Tuning a minibinder against a bacterial DNA methyltransferase repair protein

The target is bacterial methylated-DNA--protein-cysteine methyltransferase.

Target sequence: MNVYTQFESPIGQITVNANDEGLLGVWYESHKMELSEFGTRADDHPILKLTVTQLKEYFRGDRRDFSIPLAAKGTEFQNKVWKALTTIPYGKTWCYKDLAIAVGNPKASQAVGGANGKNPISIIVPCHRVIGKNGSLTGYAGGVDIKEKLLALESNK

Starting minibinder: SPLPPVSPEEMARLREIRDDVAMRVYDEYLKLGRLDKAYEVAKREFRAVLRRNGYSQEEADALADYLFQED

All structures and binding outcomes here are computed predictions, not measurements.

The starting design is our template, the best design so far. Its Leu35 makes a backbone hydrogen bond to target Asn105, and its Tyr39, also in helix 2, rests against target Lys107. What verdict would you predict for L35S with Y39I?

Result: Strongly unfavourable; predicted binding falls. Ser35 now meets target Asp44 and Ile39 grazes target Lys49, while binder helix 1 loses contacts with target Glu76, Lys80 and Lys107. This suggests a shifted binder, though neither mutation can be blamed alone.

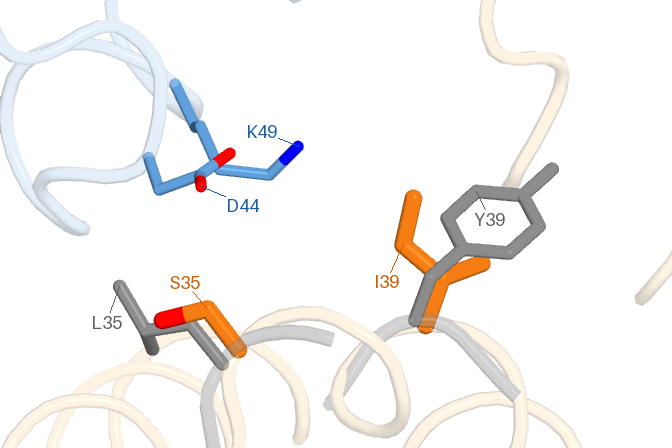
L35S and Y39I near target Asp44 and Lys49, with the old binder overlaid on the new pose (old side chains gray, new orange, target residues blue). The close-ups each come from a single predicted structure, whose polar contacts are dashed; the text counts only contacts that most of the models share.

Asp27, in binder helix 1, touches target Thr75 and Phe77 and hydrogen-bonds to the backbone of Glu76 and Phe77. In which direction does D27H push predicted binding?

Result: Steeply downward, with no reliable placement of the binder. Aspartate's compact carboxylate is well suited to accepting hydrogen bonds from backbone NH groups, an arrangement that a histidine ring probably cannot reproduce.

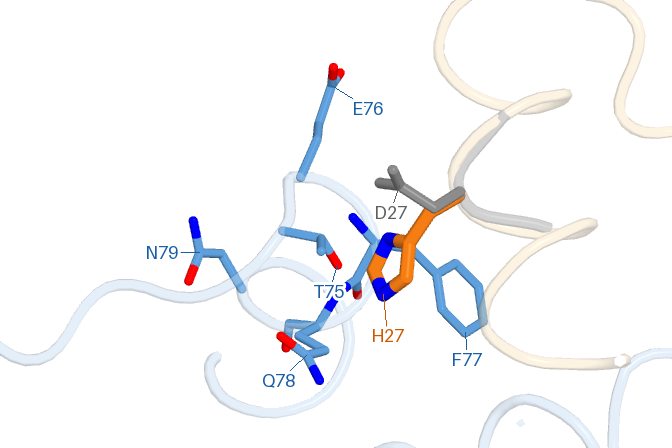
D27H overlaid on the template's pose, beside target Thr75 through Asn79.

Valine is small and nonpolar. Does D27V, replacing the same binder aspartate at the backbone of target Glu76 and Phe77, cost us any predicted binding?

Result: Yes, much of the predicted binding is lost, and the pose is uncertain. Valine's side chain cannot form hydrogen bonds, so small size alone seems insufficient.

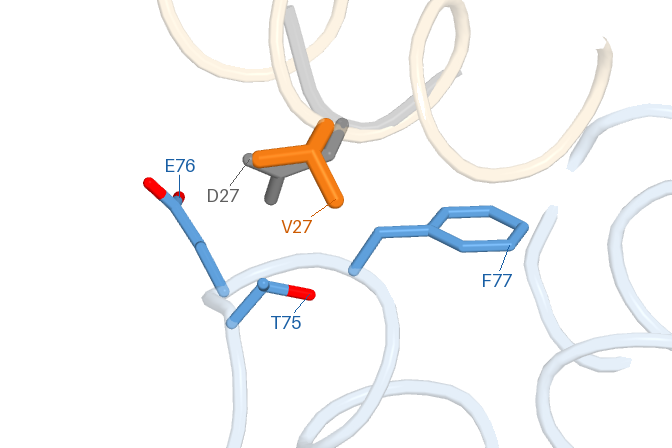
D27V overlaid on the template's pose, beside target Thr75, Glu76 and Phe77.

Binder Leu30 lies one helical turn beyond Asp27 and contacts target Glu76, Phe77 and Lys80. Would a variant with D27V and L30K be expected to bind less well than the template?

Result: Yes, it is predicted to bind far less well, with no dependable pose. Lysine does not rescue the valine variant, and its own effect remains unknown.

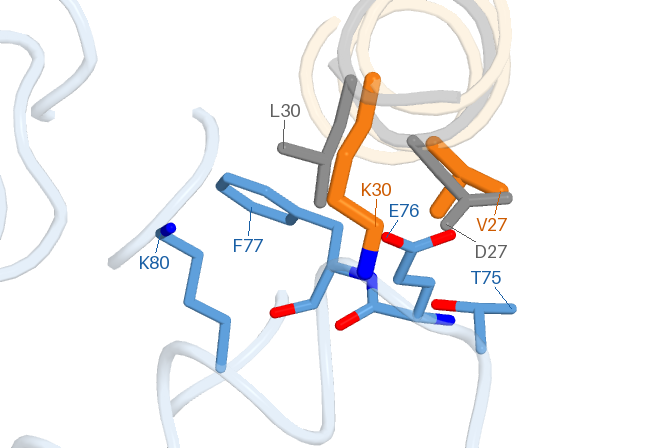
D27V and L30K on the template's pose, near target Thr75, Glu76, Phe77 and Lys80.

Met23, in binder helix 1, lies across target Ala111, Gly114, Ala115 and Lys118. Binder Arg52, in helix 2, makes no lasting target contact. How would you judge M23L with R52K for predicted binding?

Result: Very unfavourable; modelled binding drops and no clear complex emerges. Branched leucine may fit this surface less easily than flexible methionine, but R52K could also contribute.

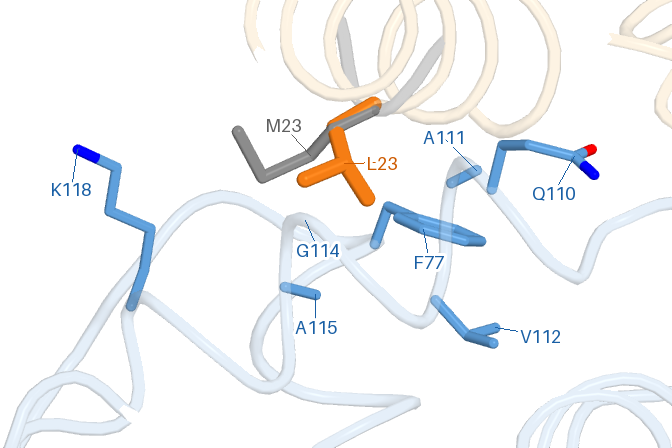
M23L on the template's pose, near target Phe77, Ala111, Gly114, Ala115 and Lys118.

While binder Met23 covers the target helix around Ala115, Glu70 in the binder's tail makes a backbone hydrogen bond to target Gln110. Which way do M23S and E70H together push predicted binding?

Result: Far downward. Ser23 only brushes target Thr75, as His70 does target Gln110. Binder Asp19 gains a hydrogen bond to target Gln110 and binder Leu35 reaches target Phe77, but binder Ala22 leaves target Gln110 and Ala111, and binder Tyr26 leaves target Asn105. Serine may be too short to fill methionine's place, although the two effects are not separated.

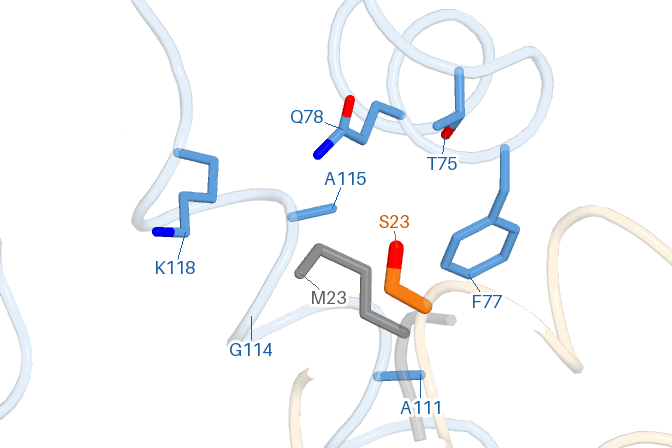
M23S with target Thr75, Phe77, Ala111, Ala115 and Lys118.

In binder helix 2, Leu35 has its backbone hydrogen bond to target Asn105, while Ala48 has no regular target partner. Does L35H with A48E cost us anything in predicted binding?

Result: No, predicted binding improves, and both mutations enter the template. His35 sits against target Asn105, Glu48 stays clear of steady contact, and binder Lys31 no longer touches target Glu76. A polar ring may suit the asparagine better than leucine does, but an indirect benefit from Glu48 is also possible.

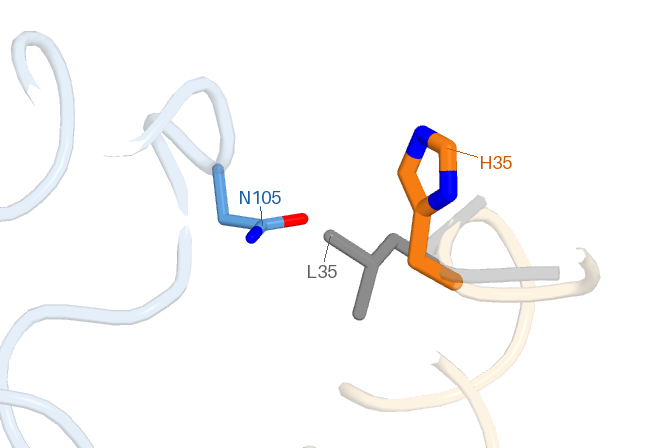
L35H beside target Asn105.

Ala22, in binder helix 1, nestles against target Gln110 and Ala111, and binder Tyr39 leans on target Lys107. Would you expect the A22N and Y39I variant to bind less well than the new template?

Result: Yes, predicted binding is far weaker, and the binder's placement is unsure. Asparagine may crowd a space that fits alanine, though Y39I, present in an earlier losing pair, could be responsible too.

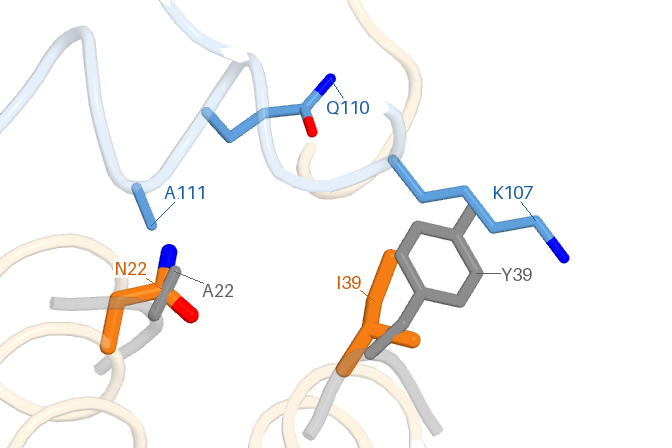
A22N and Y39I with target Lys107, Gln110 and Ala111.

Binder Asp27 still holds the backbone of target Glu76 and Phe77. Threonine is similarly small and can form hydrogen bonds. What is your verdict on D27T for predicted binding?

Result: Highly unfavourable; computed binding falls, with no trustworthy pose. A neutral hydroxyl on a branched side chain probably lacks the reach and charge of the carboxylate.

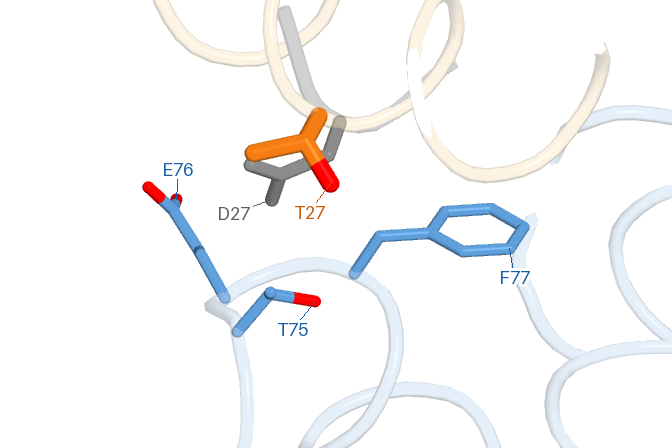
D27T on the template's pose, beside target Thr75, Glu76 and Phe77.

Phe68, in binder helix 3, makes a backbone hydrogen bond to target Gln110, while binder Asp27 sits at target Thr75 through Phe77. In which direction do D27R and F68L move predicted binding?

Result: Sharply downward, leaving the complex poorly defined. Arginine is long and positive, and donates hydrogen bonds where an acceptor seems needed. That could explain the loss, but F68L is not tested alone.

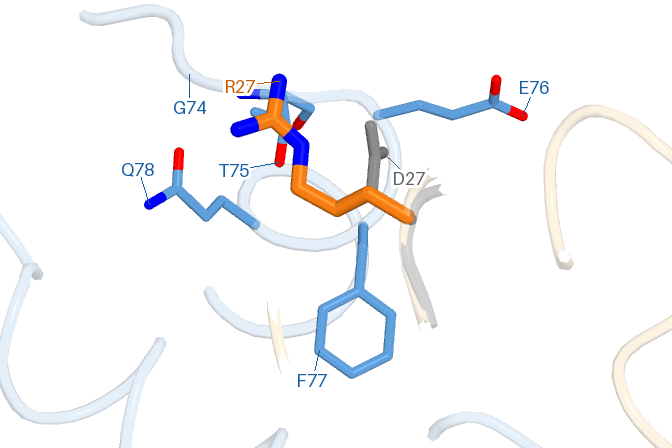
D27R on the template's pose, beside target Gly74 through Gln78.

In the binder's tail, Glu70 has its backbone hydrogen bond to target Gln110, and Asp71 lightly touches target Lys133. Do E70L and D71Q together carry a cost in predicted binding?

Result: Yes, a large predicted loss, without a reliable pose. Removing two negative charges may weaken attraction to nearby target lysines, though these modest contacts do not explain so large a drop.

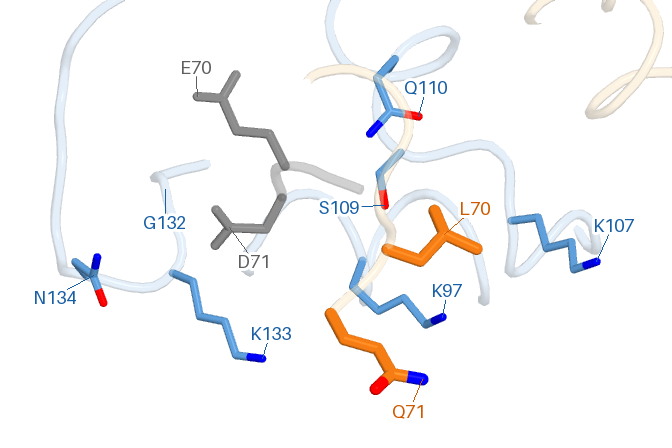
E70L and D71Q on the template's pose, near target Lys97, Lys107, Gln110 and Lys133.

Ser1, at the binder's tip, has no consistent target contact, whereas binder His35 rests on target Asn105. Would a variant with S1Q and H35M be predicted to bind less well than the template?

Result: Yes, far less well, and its modelled position is uncertain. Losing a polar partner for Asn105 may matter, but the starting design tolerates leucine here, so the explanation is incomplete and S1Q cannot be excluded.

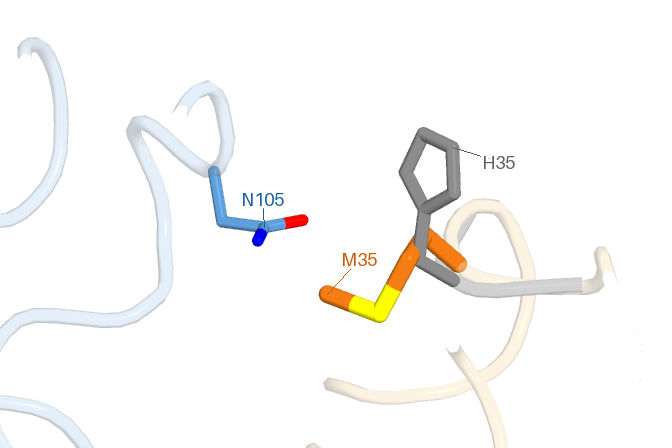
H35M on the template's pose, beside target Asn105.

Tyr26, in binder helix 1, fits among target Phe77, Asn105, Ala108 and Ala111. What verdict would you give Y26D for predicted binding?

Result: Strongly unfavourable; modelled binding drops and no convincing pose remains. Aspartate probably leaves the ring's space unfilled while putting a charge against a largely nonpolar patch.

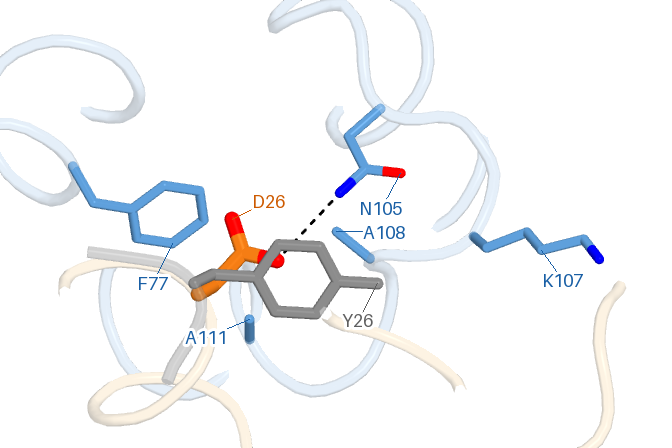
Y26D among target Phe77, Asn105, Lys107, Ala108 and Ala111.

In the current template, Met23 touches target Phe77, Gln78, Ala111, Gly114, Ala115 and Lys118. Which way does M23E push predicted binding?

Result: Upward, and M23E joins the template. Glu23 keeps most of methionine's packing, adding a hydrogen bond to target Gln78 and a salt bridge to target Lys118. Binder Asp20 also pairs with that lysine, while binder Asp19 loses contact with target Gly114. Glutamate likely succeeds because its unbranched stem covers the nonpolar surface while its charged tip reaches polar partners.

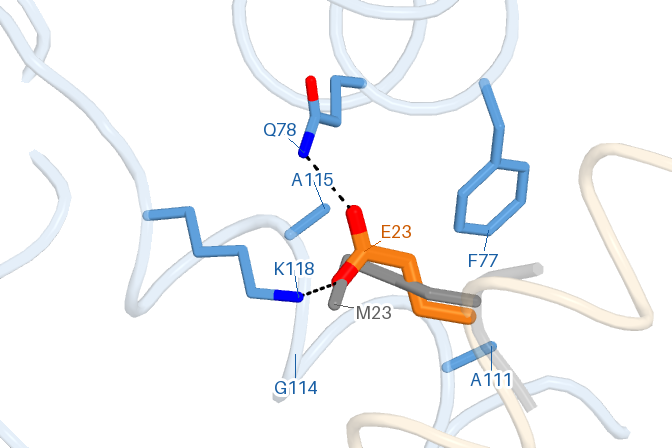
M23E among target Phe77, Gln78, Ala111, Gly114, Ala115 and Lys118.

Binder Asp27 bonds to the backbone of target Glu76 and Phe77, and binder Leu30 lies against those same residues. Does D27R with L30S cost us any predicted binding?

Result: Yes, predicted binding falls heavily, and the pose is unresolved. Arginine presumably breaks the backbone hydrogen bonds and serine may remove useful packing, but their shares are unknown.

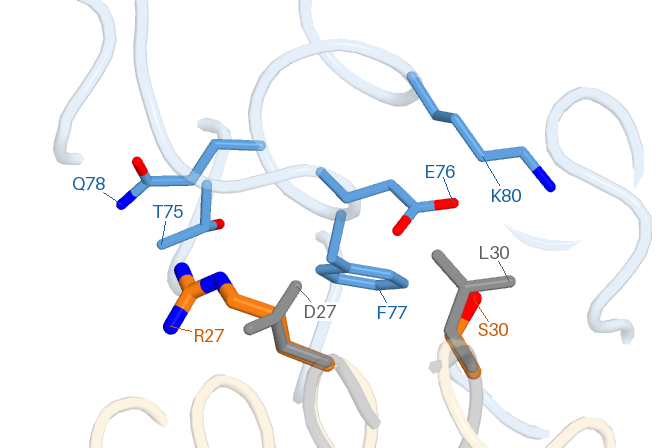
D27R and L30S on the template's pose, near target Thr75, Glu76, Phe77 and Lys80.

On binder helix 2, His35 contacts target Asn105 and Tyr39 contacts target Lys107. Would you expect the H35E and Y39Q variant to bind less well than the template?

Result: No, it is predicted to bind better, and both mutations are kept. Glu35 forms a salt bridge with target Lys80 and a hydrogen bond with Asn105. Binder Gln39 stays against target Lys107 and hydrogen-bonds to its backbone and to Gln110. Binder Asp19 also regains target Gly114. Both new side chains appear to suit this polar surface, so neither gets sole credit.

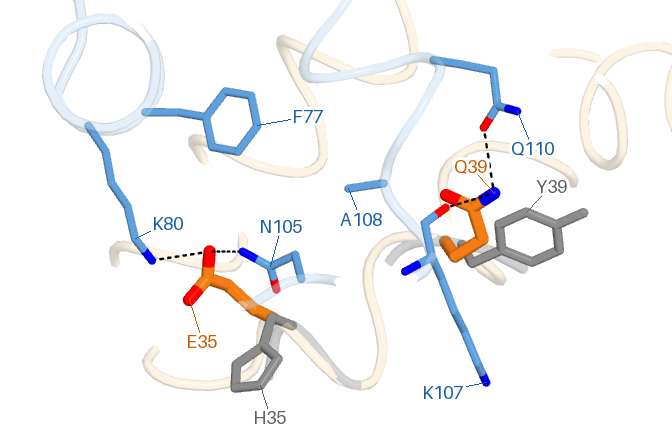
H35E and Y39Q with target Lys80, Asn105, Lys107 and Gln110.

Binder Glu23 rests on target Phe77 and Ala115, hydrogen-bonds to Gln78 and pairs with Lys118. How would you judge E23P for predicted binding?

Result: Very unfavourable; computed binding drops, with no credible pose. Proline cannot make glutamate's polar contacts and probably distorts binder helix 1 as well.

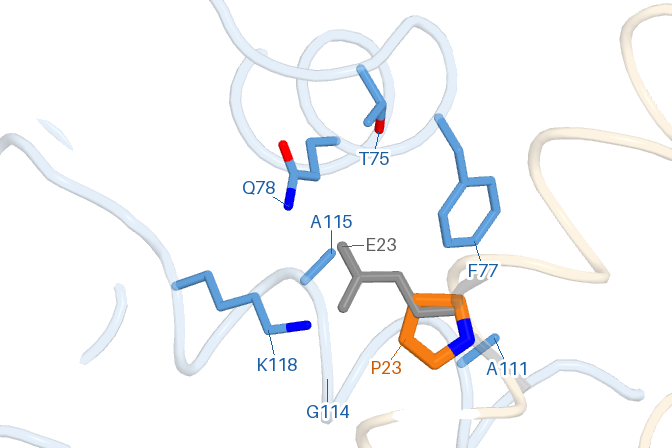
E23P on the template's pose, near target Phe77, Gln78, Ala115 and Lys118.

The best design overall carries M23E, L35E (by way of histidine), Y39Q and A48E. It is predicted to bind far better than the start, with a confidently modelled interface.

Final sequence: SPLPPVSPEEMARLREIRDDVAERVYDEYLKLGREDKAQEVAKREFREVLRRNGYSQEEADALADYLFQED

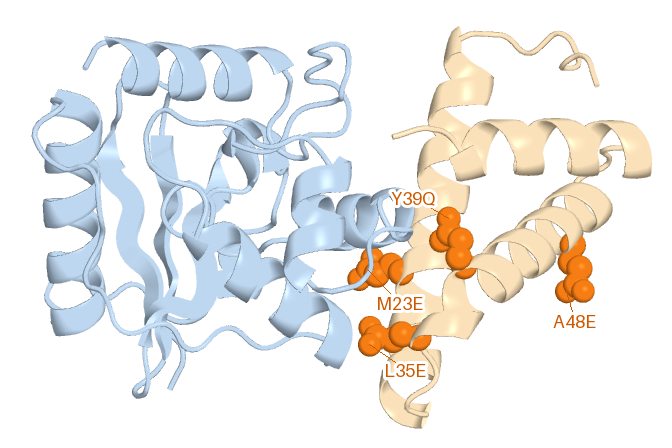
The final complex, with the target pale blue, the binder pale orange and side chains that differ from the start as orange spheres.

The predictions favour a binder whose helix 1 carries the core of the interface. Keep its Asp27 at the backbone of target Glu76 and Phe77, and its large Tyr26 ring against target Phe77, Ala108 and Ala111. At binder position 23, glutamate is favoured, combining packing with polar bonds to target Gln78 and Lys118. The binder's small Ala22, nonpolar Leu30 and acidic tail also look worth keeping, though they are changed only in double mutants. On binder helix 2, the favoured pair is Glu35 and Gln39, which engages target Lys80, Asn105, Lys107 and Gln110.

The predictions argue against histidine, valine, threonine or arginine at binder position 27, aspartate at 26 and proline at 23. Paired mutations also cast doubt on leucine or serine at 23, serine or methionine at 35 and isoleucine at 39. Negative charge appears to suit this target where it meets a lysine or backbone NH groups, but not in place of the aromatic ring at the centre.